The target was an invasion associated locus B family protein from Acuticoccus.

Target sequence: MAMMAIATAAALPTAPASAQDDNAWVKICNTDPKANKQLCLITQELRTDSGQFLASVAIRETPGEARKSLLVSVPVGMLIQPGVQLQIDGSKAEQARYSICFPNACYAELAIDAGFVTRLKAGGKLQLTTVNQQAKPVRFDLTLIGFTSAYDGEGINPQELQQKQADLQRQLEDKAQKMRDRLVAEQRKAVEESSQ

Starting nanobody, numbered sequentially like the target: QVQLVESGGGLVQAGGSLRLSCAASGSLSSNYNRGWYRQAPGKQRELVAVISSGGSTKYADSVEGRSTISSDNAKNTVYLQLSSLKPEDTAVYYCNAHDVRFAGYSDTFGYWGQGTQVTVSS

In silico complex, binder last:
Amino acid sequence: MAMMAIATAAALPTAPASAQDDNAWVKICNTDPKANKQLCLITQELRTDSGQFLASVAIRETPGEARKSLLVSVPVGMLIQPGVQLQIDGSKAEQARYSICFPNACYAELAIDAGFVTRLKAGGKLQLTTVNQQAKPVRFDLTLIGFTSAYDGEGINPQELQQKQADLQRQLEDKAQKMRDRLVAEQRKAVEESSQ
Amino acid sequence: QVQLVESGGGLVQAGGSLRLSCAASGSLSSNYNRGWYRQAPGKQRELVAVISSGGSTKYADSVEGRSTISSDNAKNTVYLQLSSLKPEDTAVYYCNAHDVRFAGYSDTFGYWGQGTQVTVSS
Repeated sequence: MAMMAIATAAALPTAPASAQDDNAWVKICNTDPKANKQLCLITQELRTDSGQFLASVAIRETPGEARKSLLVSVPVGMLIQPGVQLQIDGSKAEQARYSICFPNACYAELAIDAGFVTRLKAGGKLQLTTVNQQAKPVRFDLTLIGFTSAYDGEGINPQELQQKQADLQRQLEDKAQKMRDRLVAEQRKAVEESSQ
Repeated sequence: QVQLVESGGGLVQAGGSLRLSCAASGSLSSNYNRGWYRQAPGKQRELVAVISSGGSTKYADSVEGRSTISSDNAKNTVYLQLSSLKPEDTAVYYCNAHDVRFAGYSDTFGYWGQGTQVTVSS
């Protein structure tokens, strides 16, 4: 039984001037201080309409090396033993195994190779299925639209990512405040009209 | 570039208390967890405590019941209060900030302080 598939791809409203707003995937690279080599994460996240983090997927790789990982984060409160089941367009499920939980997410990992990346590039949807404490499946759907472009791109550094997330947070907070202000004004007007 | 600076370490008698502070040079987005790790000589670095941007916390078993992590968002500062200190708490304590999506890769994608020494004498 599927609970709810939340597939809020980061596809933006129809703002024609910004191609970045249409891509749910971002590539982030930095130098690994222990290996002195580039480490890249190609990642997408899902959020609620209010901006609360729900889930994410990242491909971890070092350019030029064959060994790669797929990293999954999901909400806490899931059963550990089933792990996270992964399917590309309904394919045979592959299991990512949990490794650690933090207060706001648990993390699972699956070793992958270039062939898996090729399948992601050819696919339309990556489905994550977890199992909650009531033994019910919980599904998260991520779009693969934009994956190839992000994966093959240059990427950004972590400071640029942090700035983009802080800017997004401010925009969401501003939008929520404007909505609250409008609702308060509408309520006040309705009360005034009913007392006349 | 965000920088993290620890303070409050030092020499403390067993059974005593200590409060560590970690100031960040700027605001971090809500995707960042803040926490404390420690590394004793000859051991791997281990989690001590972490707090999310929403205030949820997690503690290592070894300090559960005698530690408190808290934050002051106005000061961009996170605190770790340790009480009932034991000699095995002797370590370099590092503060950390990591993106919730990449918690396992915080050496590469996280922010770390330089560390502060805590020594608990018997």

All structures and outcomes below were computed, and none was confirmed by experiment.

## Mutant 1: T108V

T108V was predicted to tighten binding, and the mutant became the parent. Like the threonine it replaced, Val108 in CDR3 hydrogen-bonded through its backbone to target Asn30 and lay against Asn30, Asp32 and Leu39. The substitution exchanged a hydroxyl for a methyl group, but the unchanged contacts did not explain the gain.

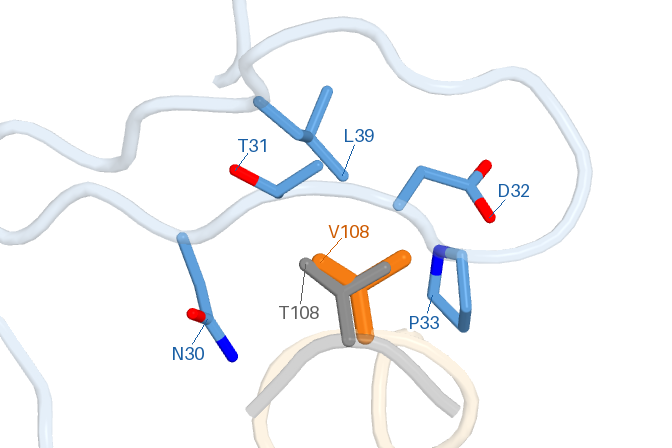
T108V near target Asn30, Asp32 and Leu39, with the old side chain gray, the new one orange and target residues blue. Dashes in these pictures mark polar contacts in a single prediction; the text counts only contacts that most of the models share.

## Mutant 2: S56G/D99Y

The S56G/D99Y mutant was a predicted weaker binder and was set aside. CDR2 position 56 only grazed target Pro103 as either residue. In CDR3, Tyr99 packed against and hydrogen-bonded to target Gln165, which aspartate had scarcely reached, while binder Gln1 lost contact with target Gln159. The loss could not be assigned to either substitution.

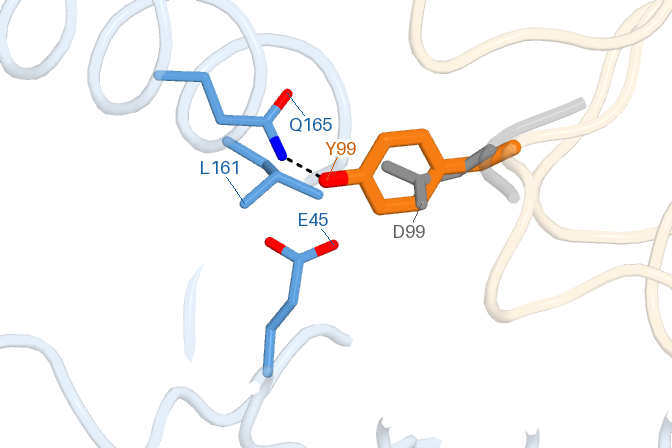
D99Y with target Glu45, Leu161 and Gln165.

## Mutant 3: G104P

In silico, G104P raised affinity, and it was carried forward. Gly104 in CDR3 had made no stable contact, whereas proline rested on target Leu71 and Tyr107, and neighboring binder Tyr105 gained contact with target Leu41. The proline ring probably supplied nonpolar surface to these strand residues while restricting the loop's flexibility.

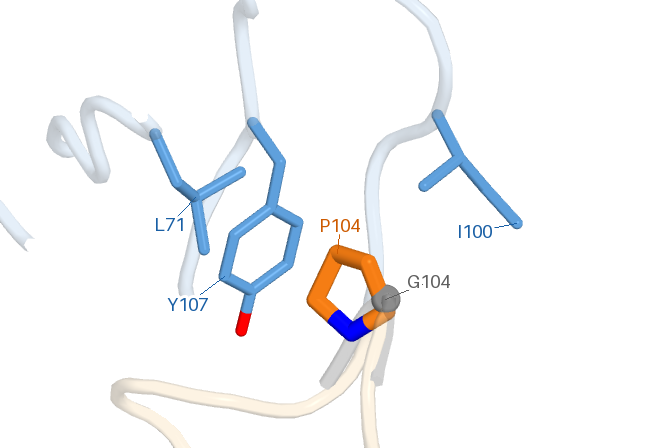
G104P with target Leu71, Ile100 and Tyr107.

## Mutant 4: F109V

F109V left predicted binding about as tight as the parent's and was not kept. Phe109 in CDR3 had covered target Ile28, Cys29, Asn30, Leu39 and Leu41. The smaller valine retained only Ile28 and added Leu161. Other contacts shifted, including new packing of binder Phe102 on target Ala58, which may have offset the loss of the ring.

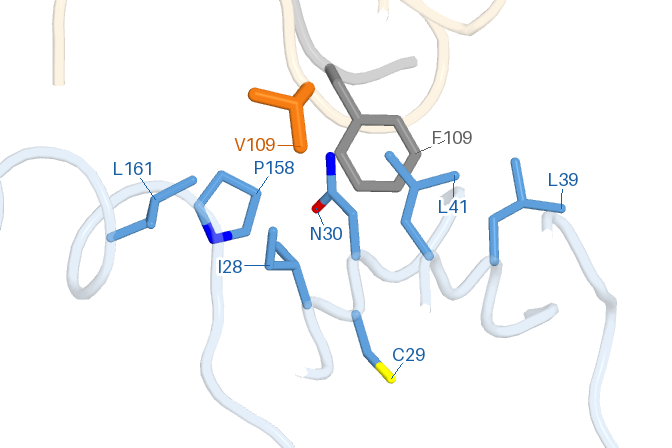
F109V with target Ile28, Asn30, Leu39, Leu41 and Leu161.

## Mutant 5: Y111L

The model rated Y111L an equivalent binder, so the parent stood. Tyr111 in CDR3 had hydrogen-bonded to Gln162 on a target helix, and leucine instead leaned on Gln159 and Gln162. Binder Val2, Leu28 and Ser29 also gained contacts with that helix, suggesting that packing could substitute for the hydrogen bond.

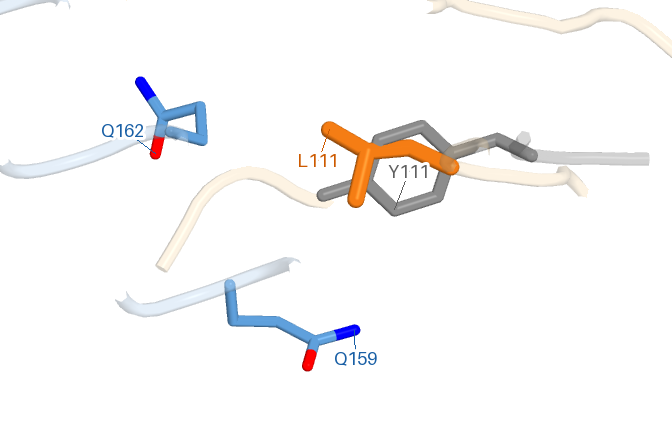
Y111L with target Gln159 and Gln162.

## Mutant 6: V100I/Y105F

V100I/Y105F had little effect on computed affinity and was not adopted. In CDR3, Ile100 preserved valine's contact with target Phe53 and its backbone hydrogen bond to Tyr107, and extended to Asn104 and Ala105. Binder Phe105 stayed against target Leu41, Arg60 and Leu71 but lacked the hydroxyl that had bonded to Glu109. That bond appeared dispensable, although the isoleucine may have compensated.

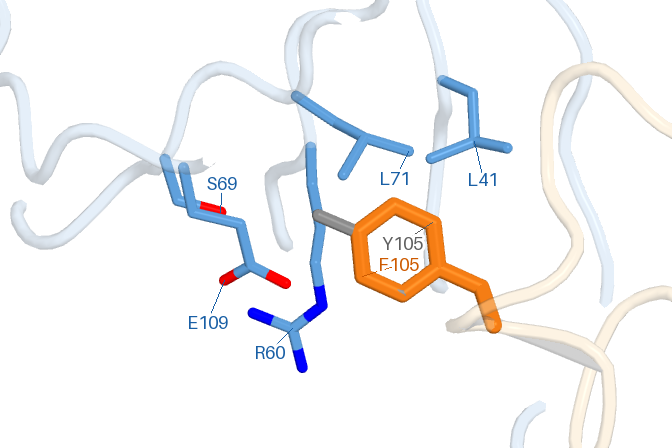
Y105F with target Leu41, Arg60, Leu71 and Glu109.

## Mutant 7: A103L

A103L was predicted to loosen binding greatly and was rejected. Both alanine and leucine at this CDR3 position lay against target Phe102 and Tyr107, and binder Tyr105 gained a hydrogen bond to target Ser69. These contacts did not account for the drop. One possibility was that the space beside the aromatic rings suited a methyl group but was too tight for leucine.

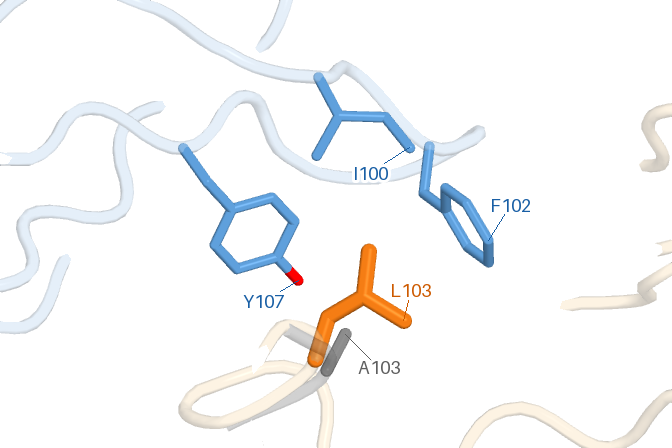
A103L with target Ile100, Phe102 and Tyr107.

## Mutant 8: S30Y

The S30Y mutant was modelled as comparable to the parent and was not retained. Ser30 in CDR1 had only brushed target Gln169, and tyrosine found no consistent partner. Binder Val100 also lost contact with target Phe53. The added ring apparently had little to engage at this edge of the interface.

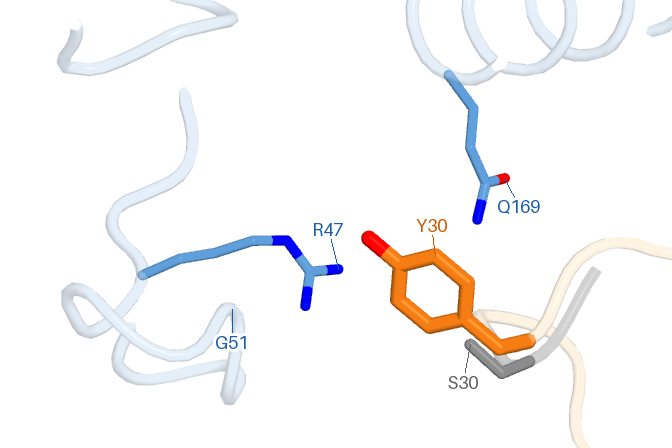
S30Y with target Arg47, Gly51 and Gln169.

## Mutant 9: N33L

N33L lowered computed affinity and was discarded. Asn33 in CDR1 had hydrogen-bonded to Asn104 in a target loop. Leucine touched target Phe102 and Asn104 but could not form that bond, and binder Val50 and Ser52 lost their respective contacts with those residues. A compact polar side chain seemed better matched to the target's amide.

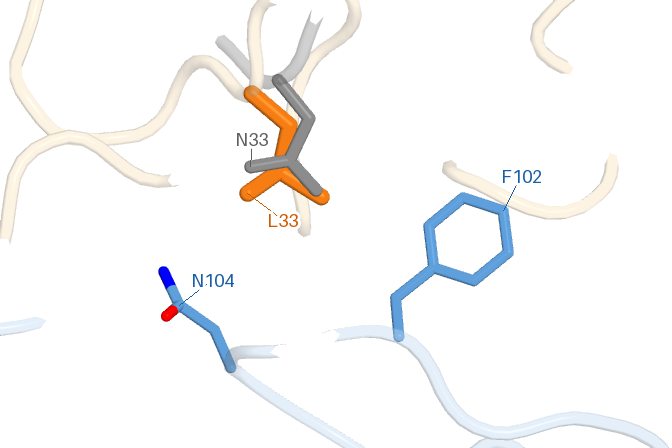
N33L with target Phe102 and Asn104.

## Mutant 10: S56D

With S56D, binding was expected to stay about as tight, and the parent was unchanged. In the parent, CDR2 Ser56 rested on target Pro103, whereas aspartate made only glancing contact. The new charge found no partner, and the lost packing appeared to matter little.

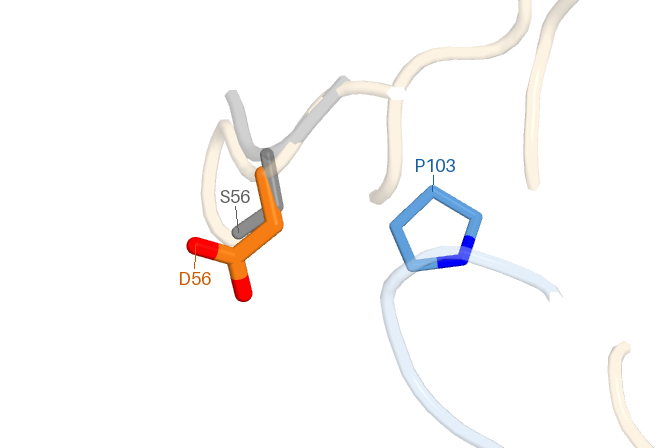
S56D beside target Pro103.

## Mutant 11: T57I

T57I gave a binder predicted to match the parent and was not taken further. Threonine and isoleucine at this CDR2 position both sat at the fringe of target Pro103. The extra hydrophobic surface probably lay too far from the target to contribute.

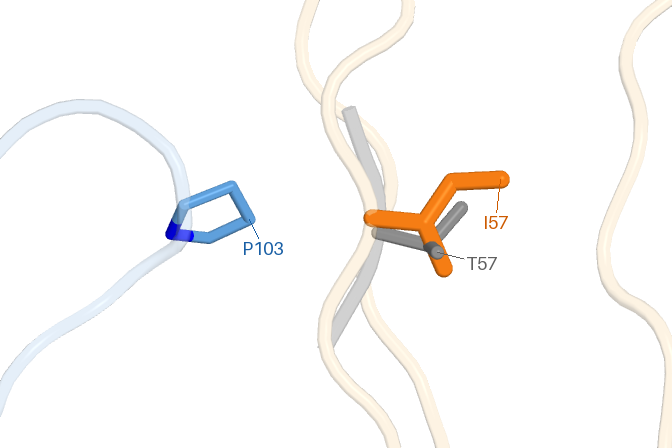
T57I beside target Pro103.

## Mutant 12: P104N

In the calculation, P104N reduced affinity, so proline stayed. Asparagine gave up the CDR3 proline's packing on target Leu71 and Tyr107 and only skimmed them, along with Ser99, Ile100 and Glu109. New contacts from binder Ser29 to target Gln165 and from binder Asn31 to target Glu45 did not make up the difference. Together with the glycine comparison, this suggested a preference for a rigid, nonpolar residue.

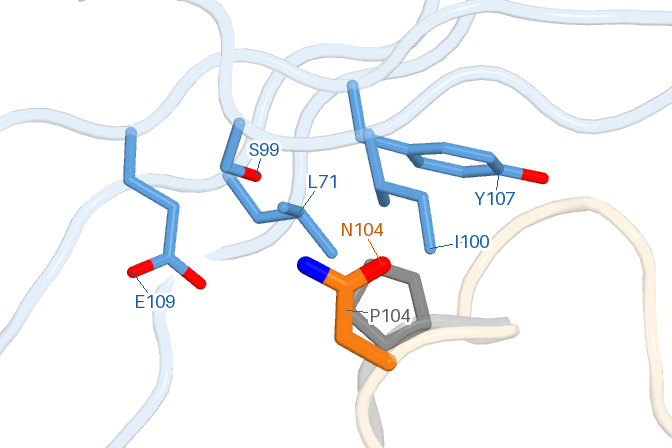
P104N with target Leu71, Ser99, Ile100, Tyr107 and Glu109.

## Mutant 13: V108S

V108S left modelled binding roughly unchanged and was not kept. Serine preserved the CDR3 backbone hydrogen bond to target Asn30 but lost valine's packing on Asn30, Asp32 and Leu39. Elsewhere, binder Arg101 gained a backbone hydrogen bond to target Ser56, and binder Phe109 reached target Cys40. Because polar serine matched valine, hydrophobicity alone could not explain valine's earlier advantage over threonine.

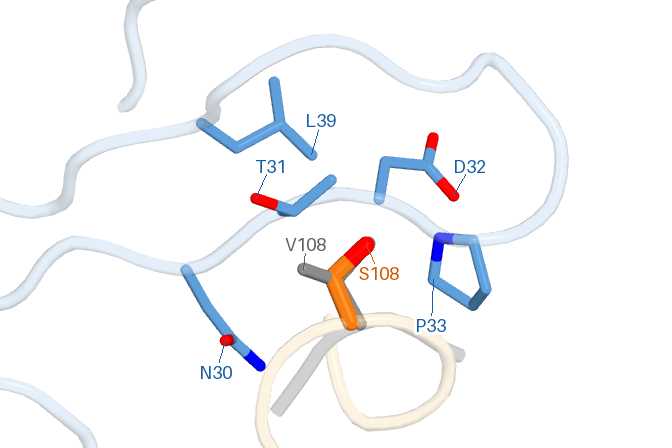
V108S with target Asn30, Asp32 and Leu39.

## Mutant 14: Y105W

The prediction placed Y105W level with the parent, which was retained. The larger ring in CDR3 kept tyrosine's contacts with target Leu41, Arg60 and Leu71 and spread onto Ala58, Ile59, Ser69 and Leu70, but the hydrogen bond to Glu109 disappeared. This strand surface seemed to accept different aromatic residues without rewarding wider coverage.

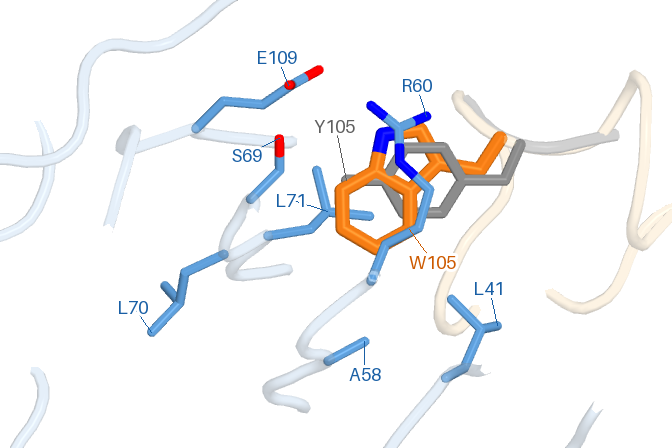
Y105W with target Leu41, Ala58, Arg60, Ser69, Leu71 and Glu109.

## Mutant 15: N33K/Y105L

N33K/Y105L sharply lowered predicted affinity and was rejected. The substitutions removed the CDR1 asparagine that bonded to target Asn104 and the CDR3 tyrosine that engaged target Leu41, Arg60, Leu71 and Glu109. The complex could not be modelled reliably, so the new contacts were unknown, as was each substitution's share of the loss.

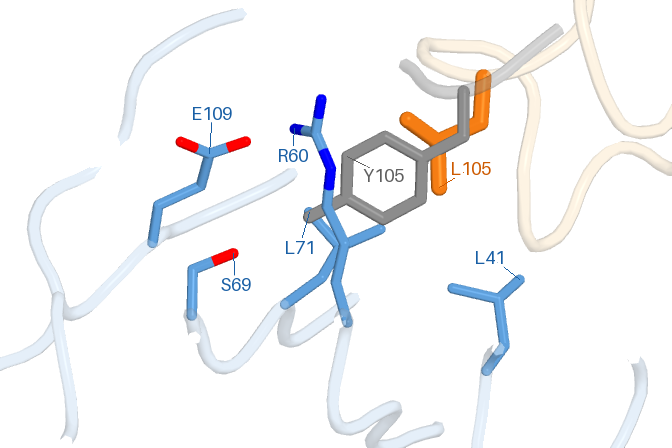
Y105L with target Leu41, Arg60, Leu71 and Glu109.

## Mutant 16: Y105G

Y105G was expected to leave binding far weaker and was discarded. Glycine lost the tyrosine's packing and hydrogen bond and made no lasting contact of its own. Nearby in CDR3, Ala103 left target Phe102, and Pro104 moved from target Leu71 to Phe102. The aromatic ring probably both covered the target's strands and held the adjoining loop residues in place.

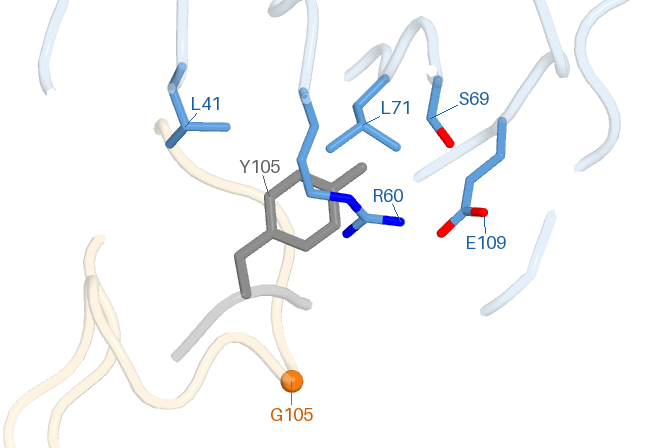
Y105G with target Leu41, Arg60, Leu71 and Glu109.

## Mutant 17: S56G/R101Q

The S56G/R101Q mutant was a predicted stronger binder and became the parent. Gly56 in CDR2 weakened the contact with target Pro103. In CDR3, Gln101 kept arginine's packing on target Glu45, Phe53 and Ser56 but exchanged the Glu45 salt bridge for a hydrogen bond to Thr43. Binder Asn31 gained a hydrogen bond to target Glu45, and binder Phe109 reached target Cys40 and Pro158. The salt bridge thus seemed replaceable, although neither substitution was tested alone.

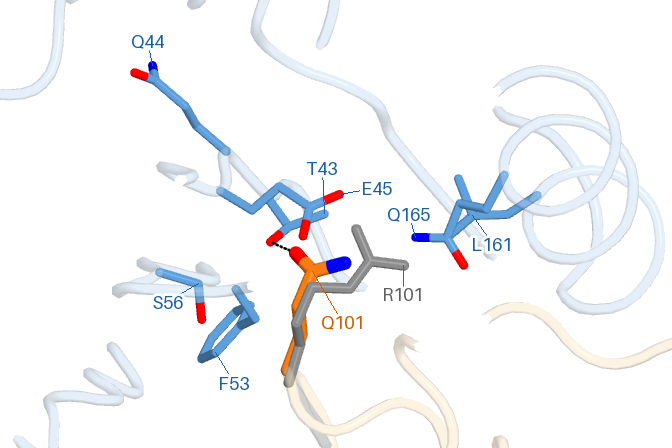
R101Q with target Thr43, Glu45, Phe53 and Ser56.

## Mutant 18: S52R

S52R decreased affinity in silico and was not kept. Ser52 in CDR2 had sat against target Asn104, and arginine also reached Pro103 without forming a salt bridge. Binder Gln101 lost contact with target Phe53, and binder Phe109 with target Cys40. The long, charged side chain may have shifted the nanobody enough to disturb CDR3.

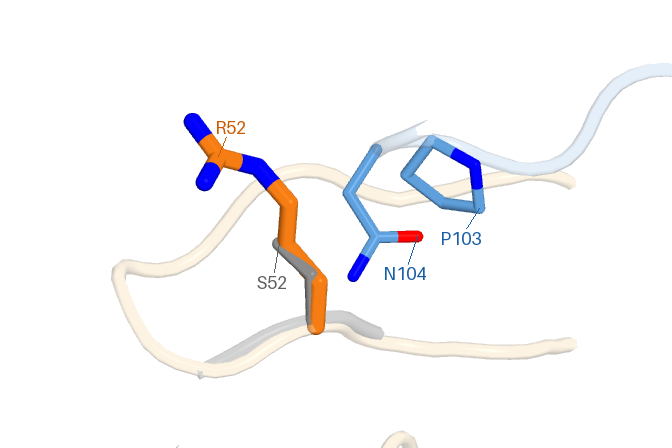
S52R with target Pro103 and Asn104.

## Overall result and target preferences

The best design was mutant 17, carrying S56G/R101Q/G104P/T108V. It had a confidently modelled interface and was predicted to bind far better than the starting nanobody.

Final sequence: QVQLVESGGGLVQAGGSLRLSCAASGSLSSNYNRGWYRQAPGKQRELVAVISSGGGTKYADSVEGRSTISSDNAKNTVYLQLSSLKPEDTAVYYCNAHDVQFAPYSDVFGYWGQGTQVTVSS

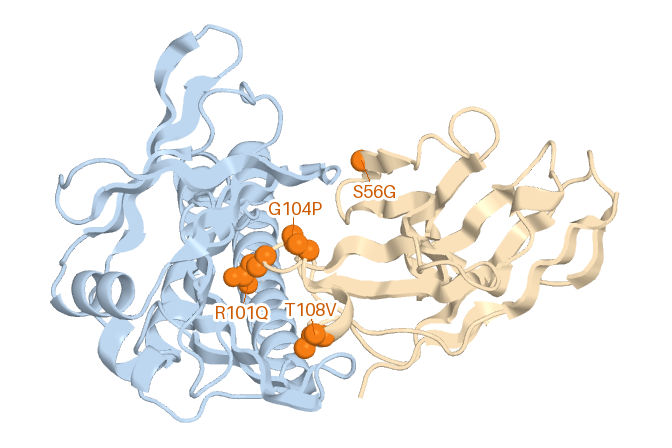
The final complex, with the target pale blue, the binder pale orange and side chains that differ from the start shown as orange spheres.

The predictions favored an interface carried by CDR3 lying across the target's strands. They called for a small residue at binder position 103 beside target Phe102 and Tyr107, proline at 104 against Leu71 and Tyr107, and an aromatic ring at 105 over Leu41, Arg60 and Leu71. Binder Gln101, bonded to target Thr43, was favored in combination with Gly56. Position 108 bonded through its backbone to target Asn30 and accepted valine or serine, while 109 accepted phenylalanine or valine near target Ile28.

Binder Phe102, against target Ile28, Leu41, Thr43 and Leu161, and the salt bridge from binder Asp107 to target Lys34 were present in both the starting and final designs but were never varied. Around the target's Phe102 to Asn104 segment, the predictions favored compact polar residues, namely binder Asn33 and Ser52. The substitutions tried singly at binder positions 30, 56, 57 and 111 made little difference.

The predictions argued most strongly against enlarging binder Ala103 to leucine, replacing Tyr105 with glycine, or combining N33K/Y105L. They also disfavored leucine at 33, arginine at 52, glycine or asparagine at 104, and the S56G/D99Y pair. Added bulk and broader contact did not by themselves improve predicted binding.